# Fitting a nanobody to a SpoU-type methyltransferase

The site poses a problem of mixed chemistry: leucines, prolines and aromatic rings lie among charged side chains, across helices, strands and loops. A binder has to cover nonpolar surface without stranding a charge. The target is a tRNA/rRNA methyltransferase SpoU type domain-containing protein from the PVC group, and the binder is a nanobody.

Target sequence: MRKLSHPELVARQQSRQKEPRLPFCVVLNNIRSLYNVGSIFRTADGAGVEKIWICGITGHPPDTQISKTALGAEKEVPWEYRRDAREVLRELKILGFQIVFLEQLAESTPYQDFHLSGPVCLVLGNEIAGVSEELVALCDKTLEIEMAGLKNSLNVGVAFGVVAFHLRHQLLGQRCAGNEKHKNDNVPRSPFAGFKP

Starting nanobody: EVQLQASGGGLVQAGGSLRLSCAASGSLSSKYALAWYRQSPGKERELVAKSIYEFTTYADSVKGRFTISNDAAKNTVDLQMNSLKPEDTAVYYCNALRILAGGTTGRIYDVWGQGTQVTVSS

Computed backbone of the complex, before any changes:
Amino acid sequence: MRKLSHPELVARQQSRQKEPRLPFCVVLNNIRSLYNVGSIFRTADGAGVEKIWICGITGHPPDTQISKTALGAEKEVPWEYRRDAREVLRELKILGFQIVFLEQLAESTPYQDFHLSGPVCLVLGNEIAGVSEELVALCDKTLEIEMAGLKNSLNVGVAFGVVAFHLRHQLLGQRCAGNEKHKNDNVPRSPFAGFKP
Amino acid sequence: EVQLQASGGGLVQAGGSLRLSCAASGSLSSKYALAWYRQSPGKERELVAKSIYEFTTYADSVKGRFTISNDAAKNTVDLQMNSLKPEDTAVYYCNALRILAGGTTGRIYDVWGQGTQVTVSS
Repeated sequence: MRKLSHPELVARQQSRQKEPRLPFCVVLNNIRSLYNVGSIFRTADGAGVEKIWICGITGHPPDTQISKTALGAEKEVPWEYRRDAREVLRELKILGFQIVFLEQLAESTPYQDFHLSGPVCLVLGNEIAGVSEELVALCDKTLEIEMAGLKNSLNVGVAFGVVAFHLRHQLLGQRCAGNEKHKNDNVPRSPFAGFKP
Repeated sequence: EVQLQASGGGLVQAGGSLRLSCAASGSLSSKYALAWYRQSPGKERELVAKSIYEFTTYADSVKGRFTISNDAAKNTVDLQMNSLKPEDTAVYYCNALRILAGGTTGRIYDVWGQGTQVTVSS
């Protein structure tokens, strides 16, 4: 068994970068920690997220604290700041996105039981307060990560990583099925092509 | 700037089929969610079918009978309508929609084609 060298990892990653990003966007609503914002950017890049919507009090690039954890991902993943997340969510619903919150609510479903019914927007909320009731009223599904130990929550960046790669797996599966249905169009549509902050 | 032209409407007996086509004069590439709506006299316009990415959505009243599809070579969005019912009688409109890029506020850019009449006789 052999650990890959840095040049070998770079070469493998370069072959993957030619794949289109997934019909998957993320809303960061009132994230307090710039460390978490940068971590989320890095994870989003790895998961193939197409766009990050930065909302409310959430800090955004350029910022040296974000760069410390994003490691360049903030230059690769498209993003846009919008003051009011509710307007973003309403626009995404009009486009046909399924709005999914990561939050421990009475109606939440364990994340592994989630199944796609459309392109997905994952909403992440404040590290302490979570997601407001006004935003939850706009959601189609709420997901939770079941906790078995003493602690009842995870850091938002960690929680995002768990759910984002689950959604990536499902979205990749749908892409194969969708391509079989679109005999004259093998490239997924993206409503965000060409946007830059 | 995109212009849309819907065509393929007409008179058909119940149980019949029609294929509607929506041709674009500009690029409909990856920037747009594409849809068909319909409107009966005195009623509000309702969604019939929507296509975004590899996903499609249908109104409950048309599921299993209608199919939305894209033809990238012809730059069209089509609606295949089978097992037509008198209730499907309406003016059918195609729609292309996207979010415009821009600062702290967003805008929906919303383009509609001219309608095409579908009449289903009993």

All structures and binding changes here come from a computational model, and none is measured. Numbering runs sequentially along each chain, without an antibody scheme. Each candidate is made from the template, the best design so far, and compared with it. Substitutions are always in the binder.

## 1. Phe55Lys

Against the template, the Phe55Lys variant loses heavily on predicted affinity. In CDR2, Phe55 rests against target Pro23, Ser117, Gly118, Pro119 and Gln174. With lysine, the model finds no reliable binding arrangement. A flexible, charged chain is probably a poor replacement for a flat ring among these prolines.

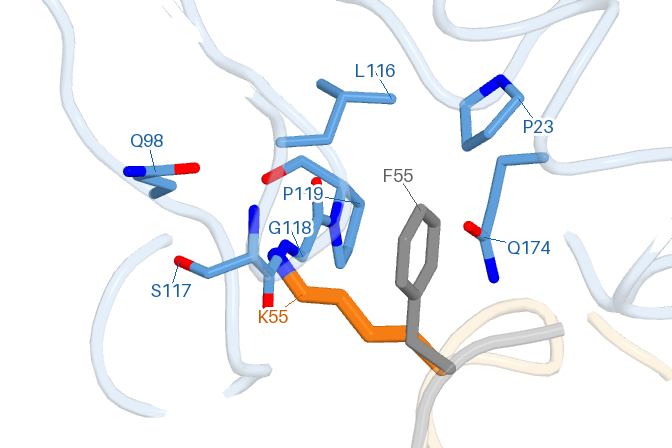
Phe55Lys overlaid on the earlier pose near target Pro23, Pro119 and Gln174, with the old side chain gray, the new one orange and target residues blue. Here and below, any dashes link polar atoms that lie close in one sampled model; only those that persist from model to model count as bonds in the text.

## 2. Gly106Gln

The computed effect of Gly106Gln on binding is strongly negative. Gly106 in CDR3 only grazes target Arg82 and Glu91, yet the variant cannot be placed with confidence. Such slight contacts do not explain the loss; the loop may need glycine's small size or backbone freedom.

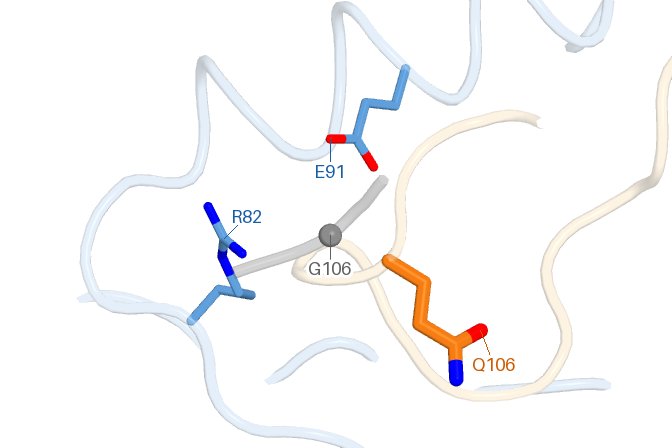
Gly106Gln beside target Arg82 and Glu91.

## 3. Lys50Arg

Taken alone, the Lys50Arg variant may well bind about as tightly as the template, the model predicts. Both CDR2 side chains donate a hydrogen bond to the backbone of target Ile94, which likely explains the tie. Arginine adds contact with target Leu95; elsewhere, binder Ile99 gains target Phe192 while binder Thr104 leaves target Tyr81. The template keeps lysine.

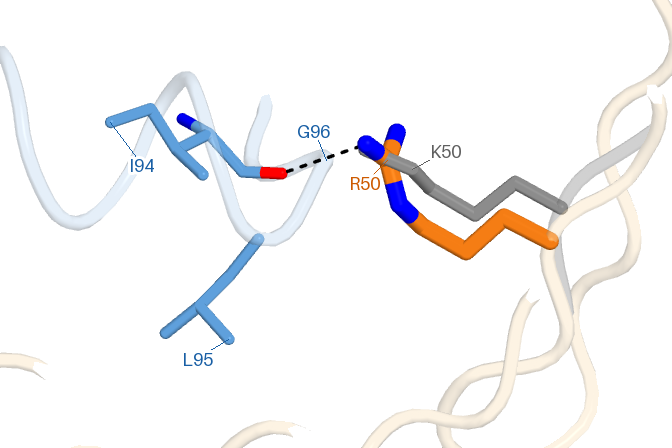
Lys50Arg beside target Ile94, Leu95 and Gly96.

## 4. Ser30Arg

With the template as the baseline, Ser30Arg raises predicted affinity. Ser30 in CDR1 merely brushes the target loop around Arg189. Arginine forms a salt bridge with target Glu50 and a hydrogen bond to the backbone of target Arg21, which apparently outweigh the nearby like charge of target Arg175.

The binder also shifts: its Ala33 and Ile99 gain target Leu95 and Leu92, respectively, while its Leu34 and Tyr53 leave target Arg189. This candidate becomes the template.

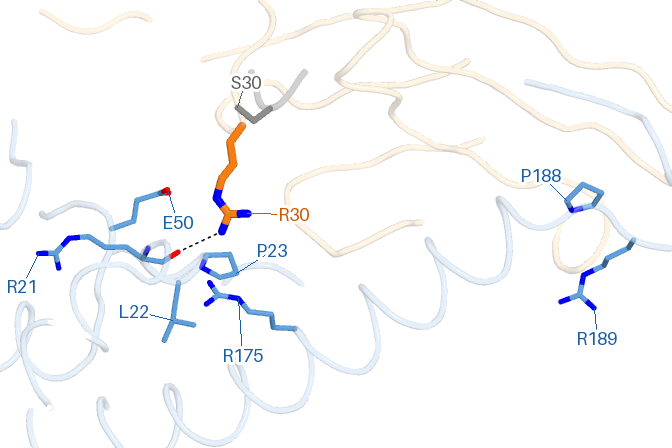
Ser30Arg among target Arg21, Glu50 and Arg175.

## 5. Phe55Leu

The binder with Phe55Leu is predicted to underperform the template by a wide margin. Phe55 now also reaches target Leu171, whereas the leucine variant has no dependable pose. Since lysine and leucine both fail, hydrophobicity alone seems insufficient, and the breadth of the aromatic ring probably matters.

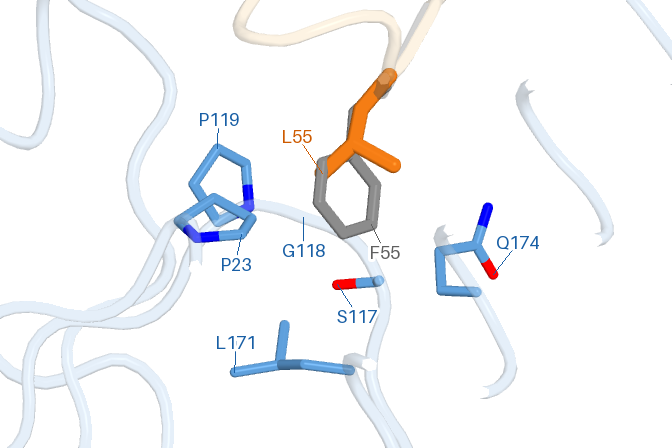
Phe55Leu overlaid on the earlier pose near target Pro23, Pro119 and Leu171.

## 6. Ile52Leu

Under Ile52Leu, the modelled interface becomes stronger. Ile52 in CDR2 sits against target Leu95, Phe97 and Pro119; leucine keeps these and adds target Gly96. Moving the branch one carbon farther from the backbone plausibly gives a closer fit to this nonpolar patch. Leu52 joins the template.

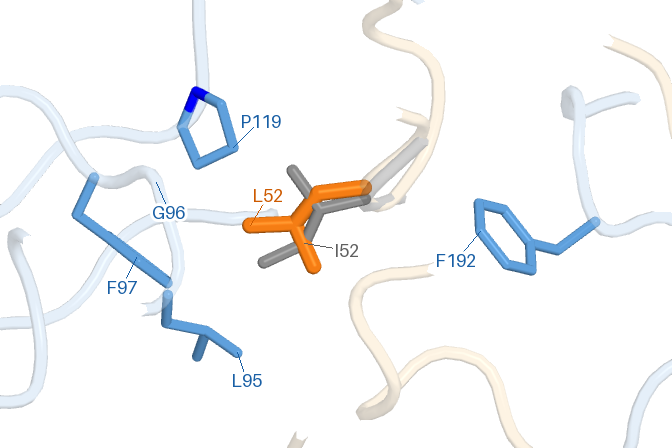
Ile52Leu against target Leu95, Gly96, Phe97 and Pro119.

## 7. Ser51Asp

Against the template, the Ser51Asp variant loses badly on computed affinity. Ser51 in CDR2 lightly touches target Pro191 and Phe192, while aspartate holds no lasting contact. The binder moves, separating its Leu34 from target Phe192 and its Glu54 from target Pro23. A carboxylate is likely costly beside these nonpolar rings.

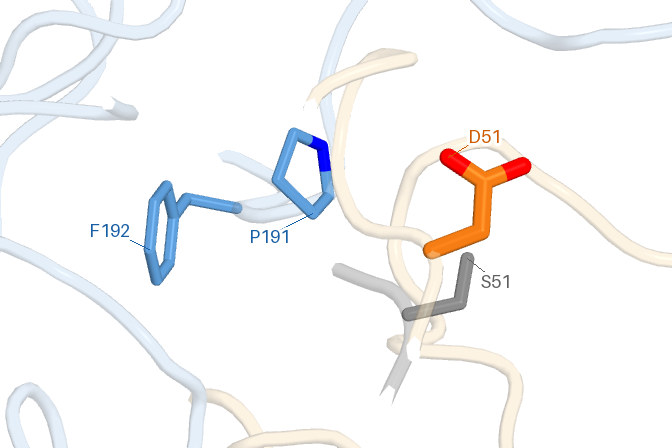
Ser51Asp near target Pro191 and Phe192.

## 8. Ala101His

The predicted effect of Ala101His on binding is negative. Ala101 in CDR3 scarcely meets target Lys51 and Glu80. Histidine lies against that lysine and hydrogen-bonds to it, and binder Arg30 gains target Phe192. The added contacts do not account for the loss, though bulk or desolvation might.

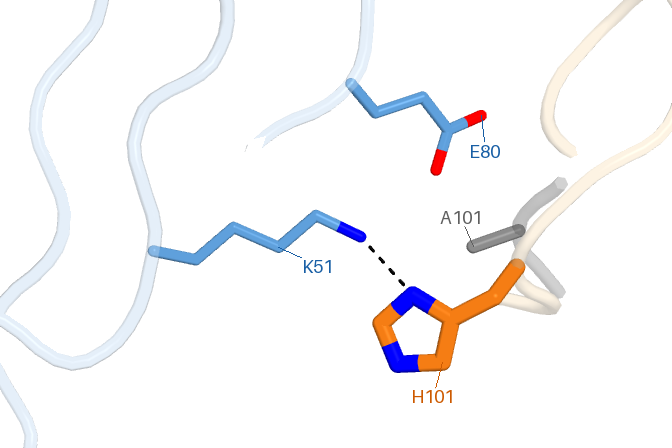
Ala101His beside target Lys51 and Glu80.

## 9. Arg30Ser + Glu54Ile + Leu97Lys

Taken as a set, Arg30Ser + Glu54Ile + Leu97Lys may well bind less tightly than the template, according to the model. Serine gives up the links to target Arg21 and Glu50, along with the contacts Arg30 makes with target Pro20, Lys196 and Pro197. In CDR2, Ile54 trades a salt bridge with target Arg175 for packing against Gln174, Arg175 and Phe192. In CDR3, Lys97 keeps target Ile94 but loses Leu95.

The pose changes, and binder Lys50 loses its hydrogen bonds to the backbone of target Ile94 and Leu95. No single substitution can be blamed.

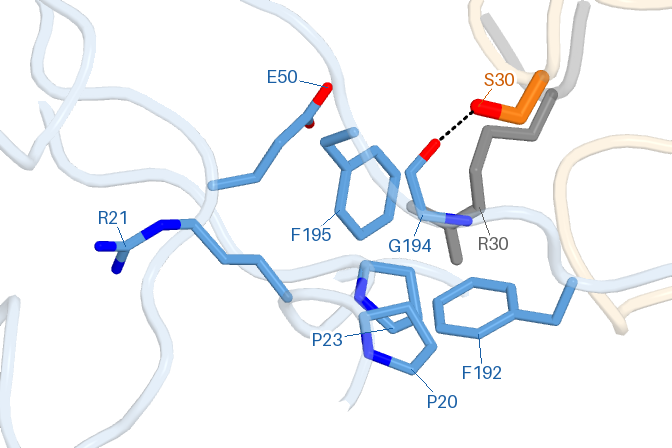
Arg30Ser near target Arg21, Glu50 and Phe195.

## 10. Lys50Val

With the template as the baseline, Lys50Val sharply lowers predicted affinity. Lys50 bonds to the backbone of target Ile94 and Leu95, and with valine no credible complex emerges. Given that arginine is tolerated, the position seems to need a long, positive hydrogen-bond donor.

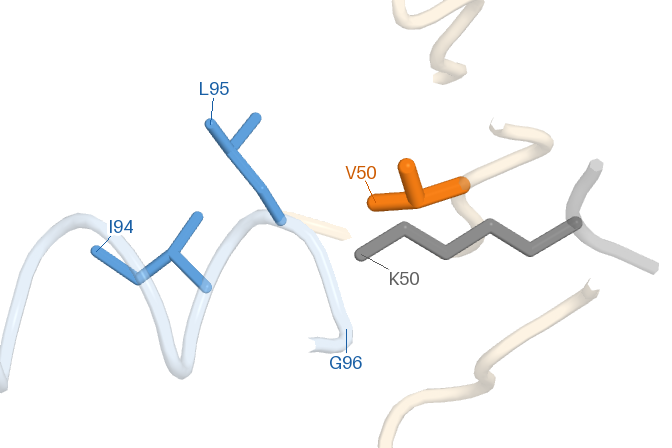
Lys50Val near target Ile94, Leu95 and Gly96.

## 11. Arg30Ser + Glu54Arg + Leu97Val

The binder with Arg30Ser + Glu54Arg + Leu97Val falls far below the template in predicted binding. Ser30 again lacks arginine's polar links and settles against target Arg189. Arg54 puts a like charge beside target Arg175, where glutamate makes a salt bridge. Val97 keeps target Leu95 but loses Ile94.

In the shifted pose, binder Tyr53 gains target Arg189 through Pro191, while binder Lys50 loses its bond to target Leu95. Repulsion may contribute, but the substitutions are not separated.

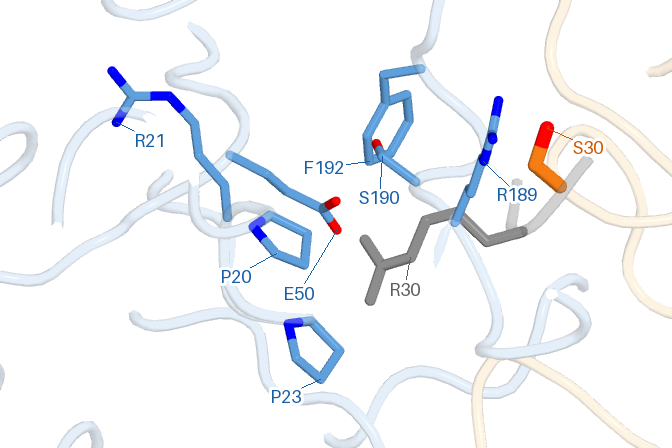
Arg30Ser near target Arg21, Glu50 and Arg189.

## 12. Leu34Asn

Under Leu34Asn, the interface is expected to become weaker. Leu34 in CDR1 leans on target Phe192; asparagine makes no persistent contact, and the binder repositions. A polar amide probably offers this ring less than a hydrocarbon does.

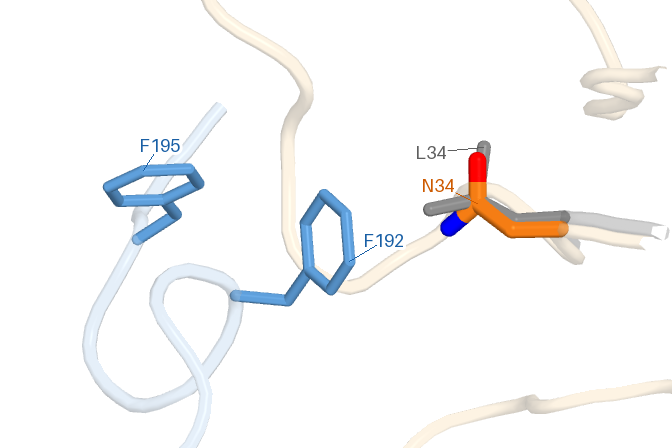
Leu34Asn near target Phe192 and Phe195.

## 13. Ala101Ser + Arg107Gly + Ile108Leu

Against the template, the Ala101Ser + Arg107Gly + Ile108Leu variant wins on predicted affinity. All three lie in CDR3. Ser101, like alanine, only skims target Lys51 and Glu80. Arg107 hardly engages target Glu91, whereas Gly107 hydrogen-bonds to it through the backbone. Leu108 retains isoleucine's contact with target Glu91 and adds Ile94.

A closer fit along this target helix could explain the gain, though no substitution is isolated. All three enter the template.

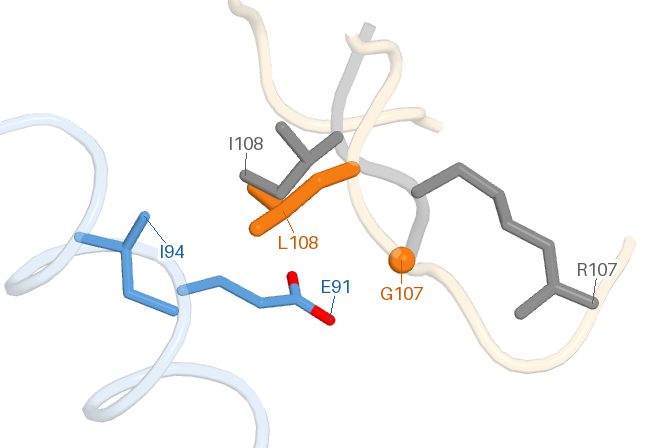
Arg107Gly + Ile108Leu beside target Glu91 and Ile94.

## 14. Arg30Ser + Lys31Met + Leu52Ile

The modelled effect of Arg30Ser + Lys31Met + Leu52Ile on binding is severely negative. In the template, Arg30 bonds to target Arg21 and lies along Phe195 through Pro197, Lys31 in CDR1 just brushes target Leu95, and Leu52 covers its nonpolar patch. The variant has no trustworthy pose. Reversing two earlier gains is a plausible cause, but methionine's share is unknown.

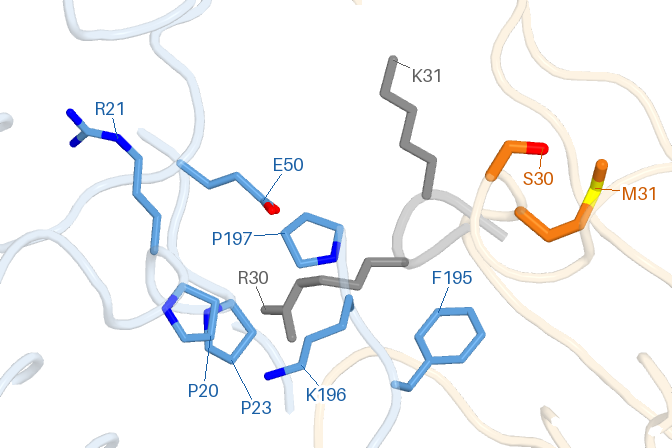
Arg30Ser + Lys31Met overlaid on the earlier pose near target Arg21, Phe195 and Pro197.

## 15. Leu108Gly

Taken alone, the Leu108Gly variant may well bind far less tightly than the template, by the model's estimate. Leu108 rests on target Glu91 and Ile94, and glycine keeps neither. As the binder shifts, its Thr105 picks up target Glu91, but its Arg30 leaves target Lys196 and Pro197 and its Ala33 leaves target Leu95. The leucine side chain appears to help seat the whole binder.

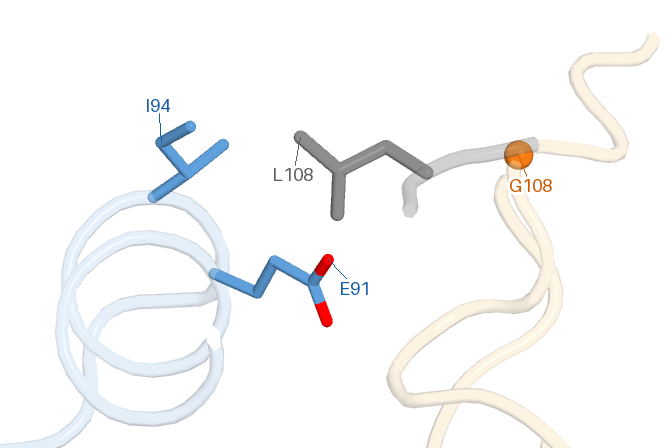
Leu108Gly near target Glu91 and Ile94.

## The best design

Candidate 13 is the best overall, carrying Ser30Arg + Ile52Leu + Ala101Ser + Arg107Gly + Ile108Leu. It is predicted to bind far better than the starting nanobody, with a confidently modelled interface.

Final nanobody: EVQLQASGGGLVQAGGSLRLSCAASGSLSRKYALAWYRQSPGKERELVAKSLYEFTTYADSVKGRFTISNDAAKNTVDLQMNSLKPEDTAVYYCNALRILSGGTTGGLYDVWGQGTQVTVSS

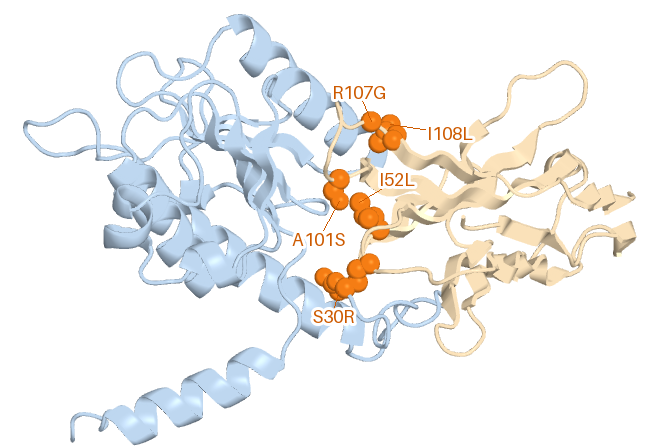
The whole final complex, with the target pale blue, the binder pale orange and side chains that differ from the start as orange spheres.

## What this target wants

The predictions favor a nonpolar core in CDR2: an aromatic ring at binder position 55 against target Pro23 and Pro119, and leucine at 52 over target Leu95 through Phe97. Binder Tyr53, never varied, packs alongside and hydrogen-bonds to target Glu50. In CDR3, binder Leu97, Ile99 and Leu108 cover the target helix from Glu91 to Leu95, with the clearest evidence for keeping a side chain at 108.

They also favor long, positive donors that reach the target backbone: lysine or arginine at binder position 50, and arginine at 30. The latter's salt bridge with target Glu50 does not persist in the final model, but its bond to target Arg21 does. Small residues suit binder positions 101 and 106, while Gly107 is supported only in combination.

They argue against aspartate at binder position 51 or asparagine at 34, both near target Phe192, and against lysine or leucine at 55, valine at 50, histidine at 101 and glutamine at 106. Positive charge at binder position 54, beside target Arg175, is suspect but never tested alone.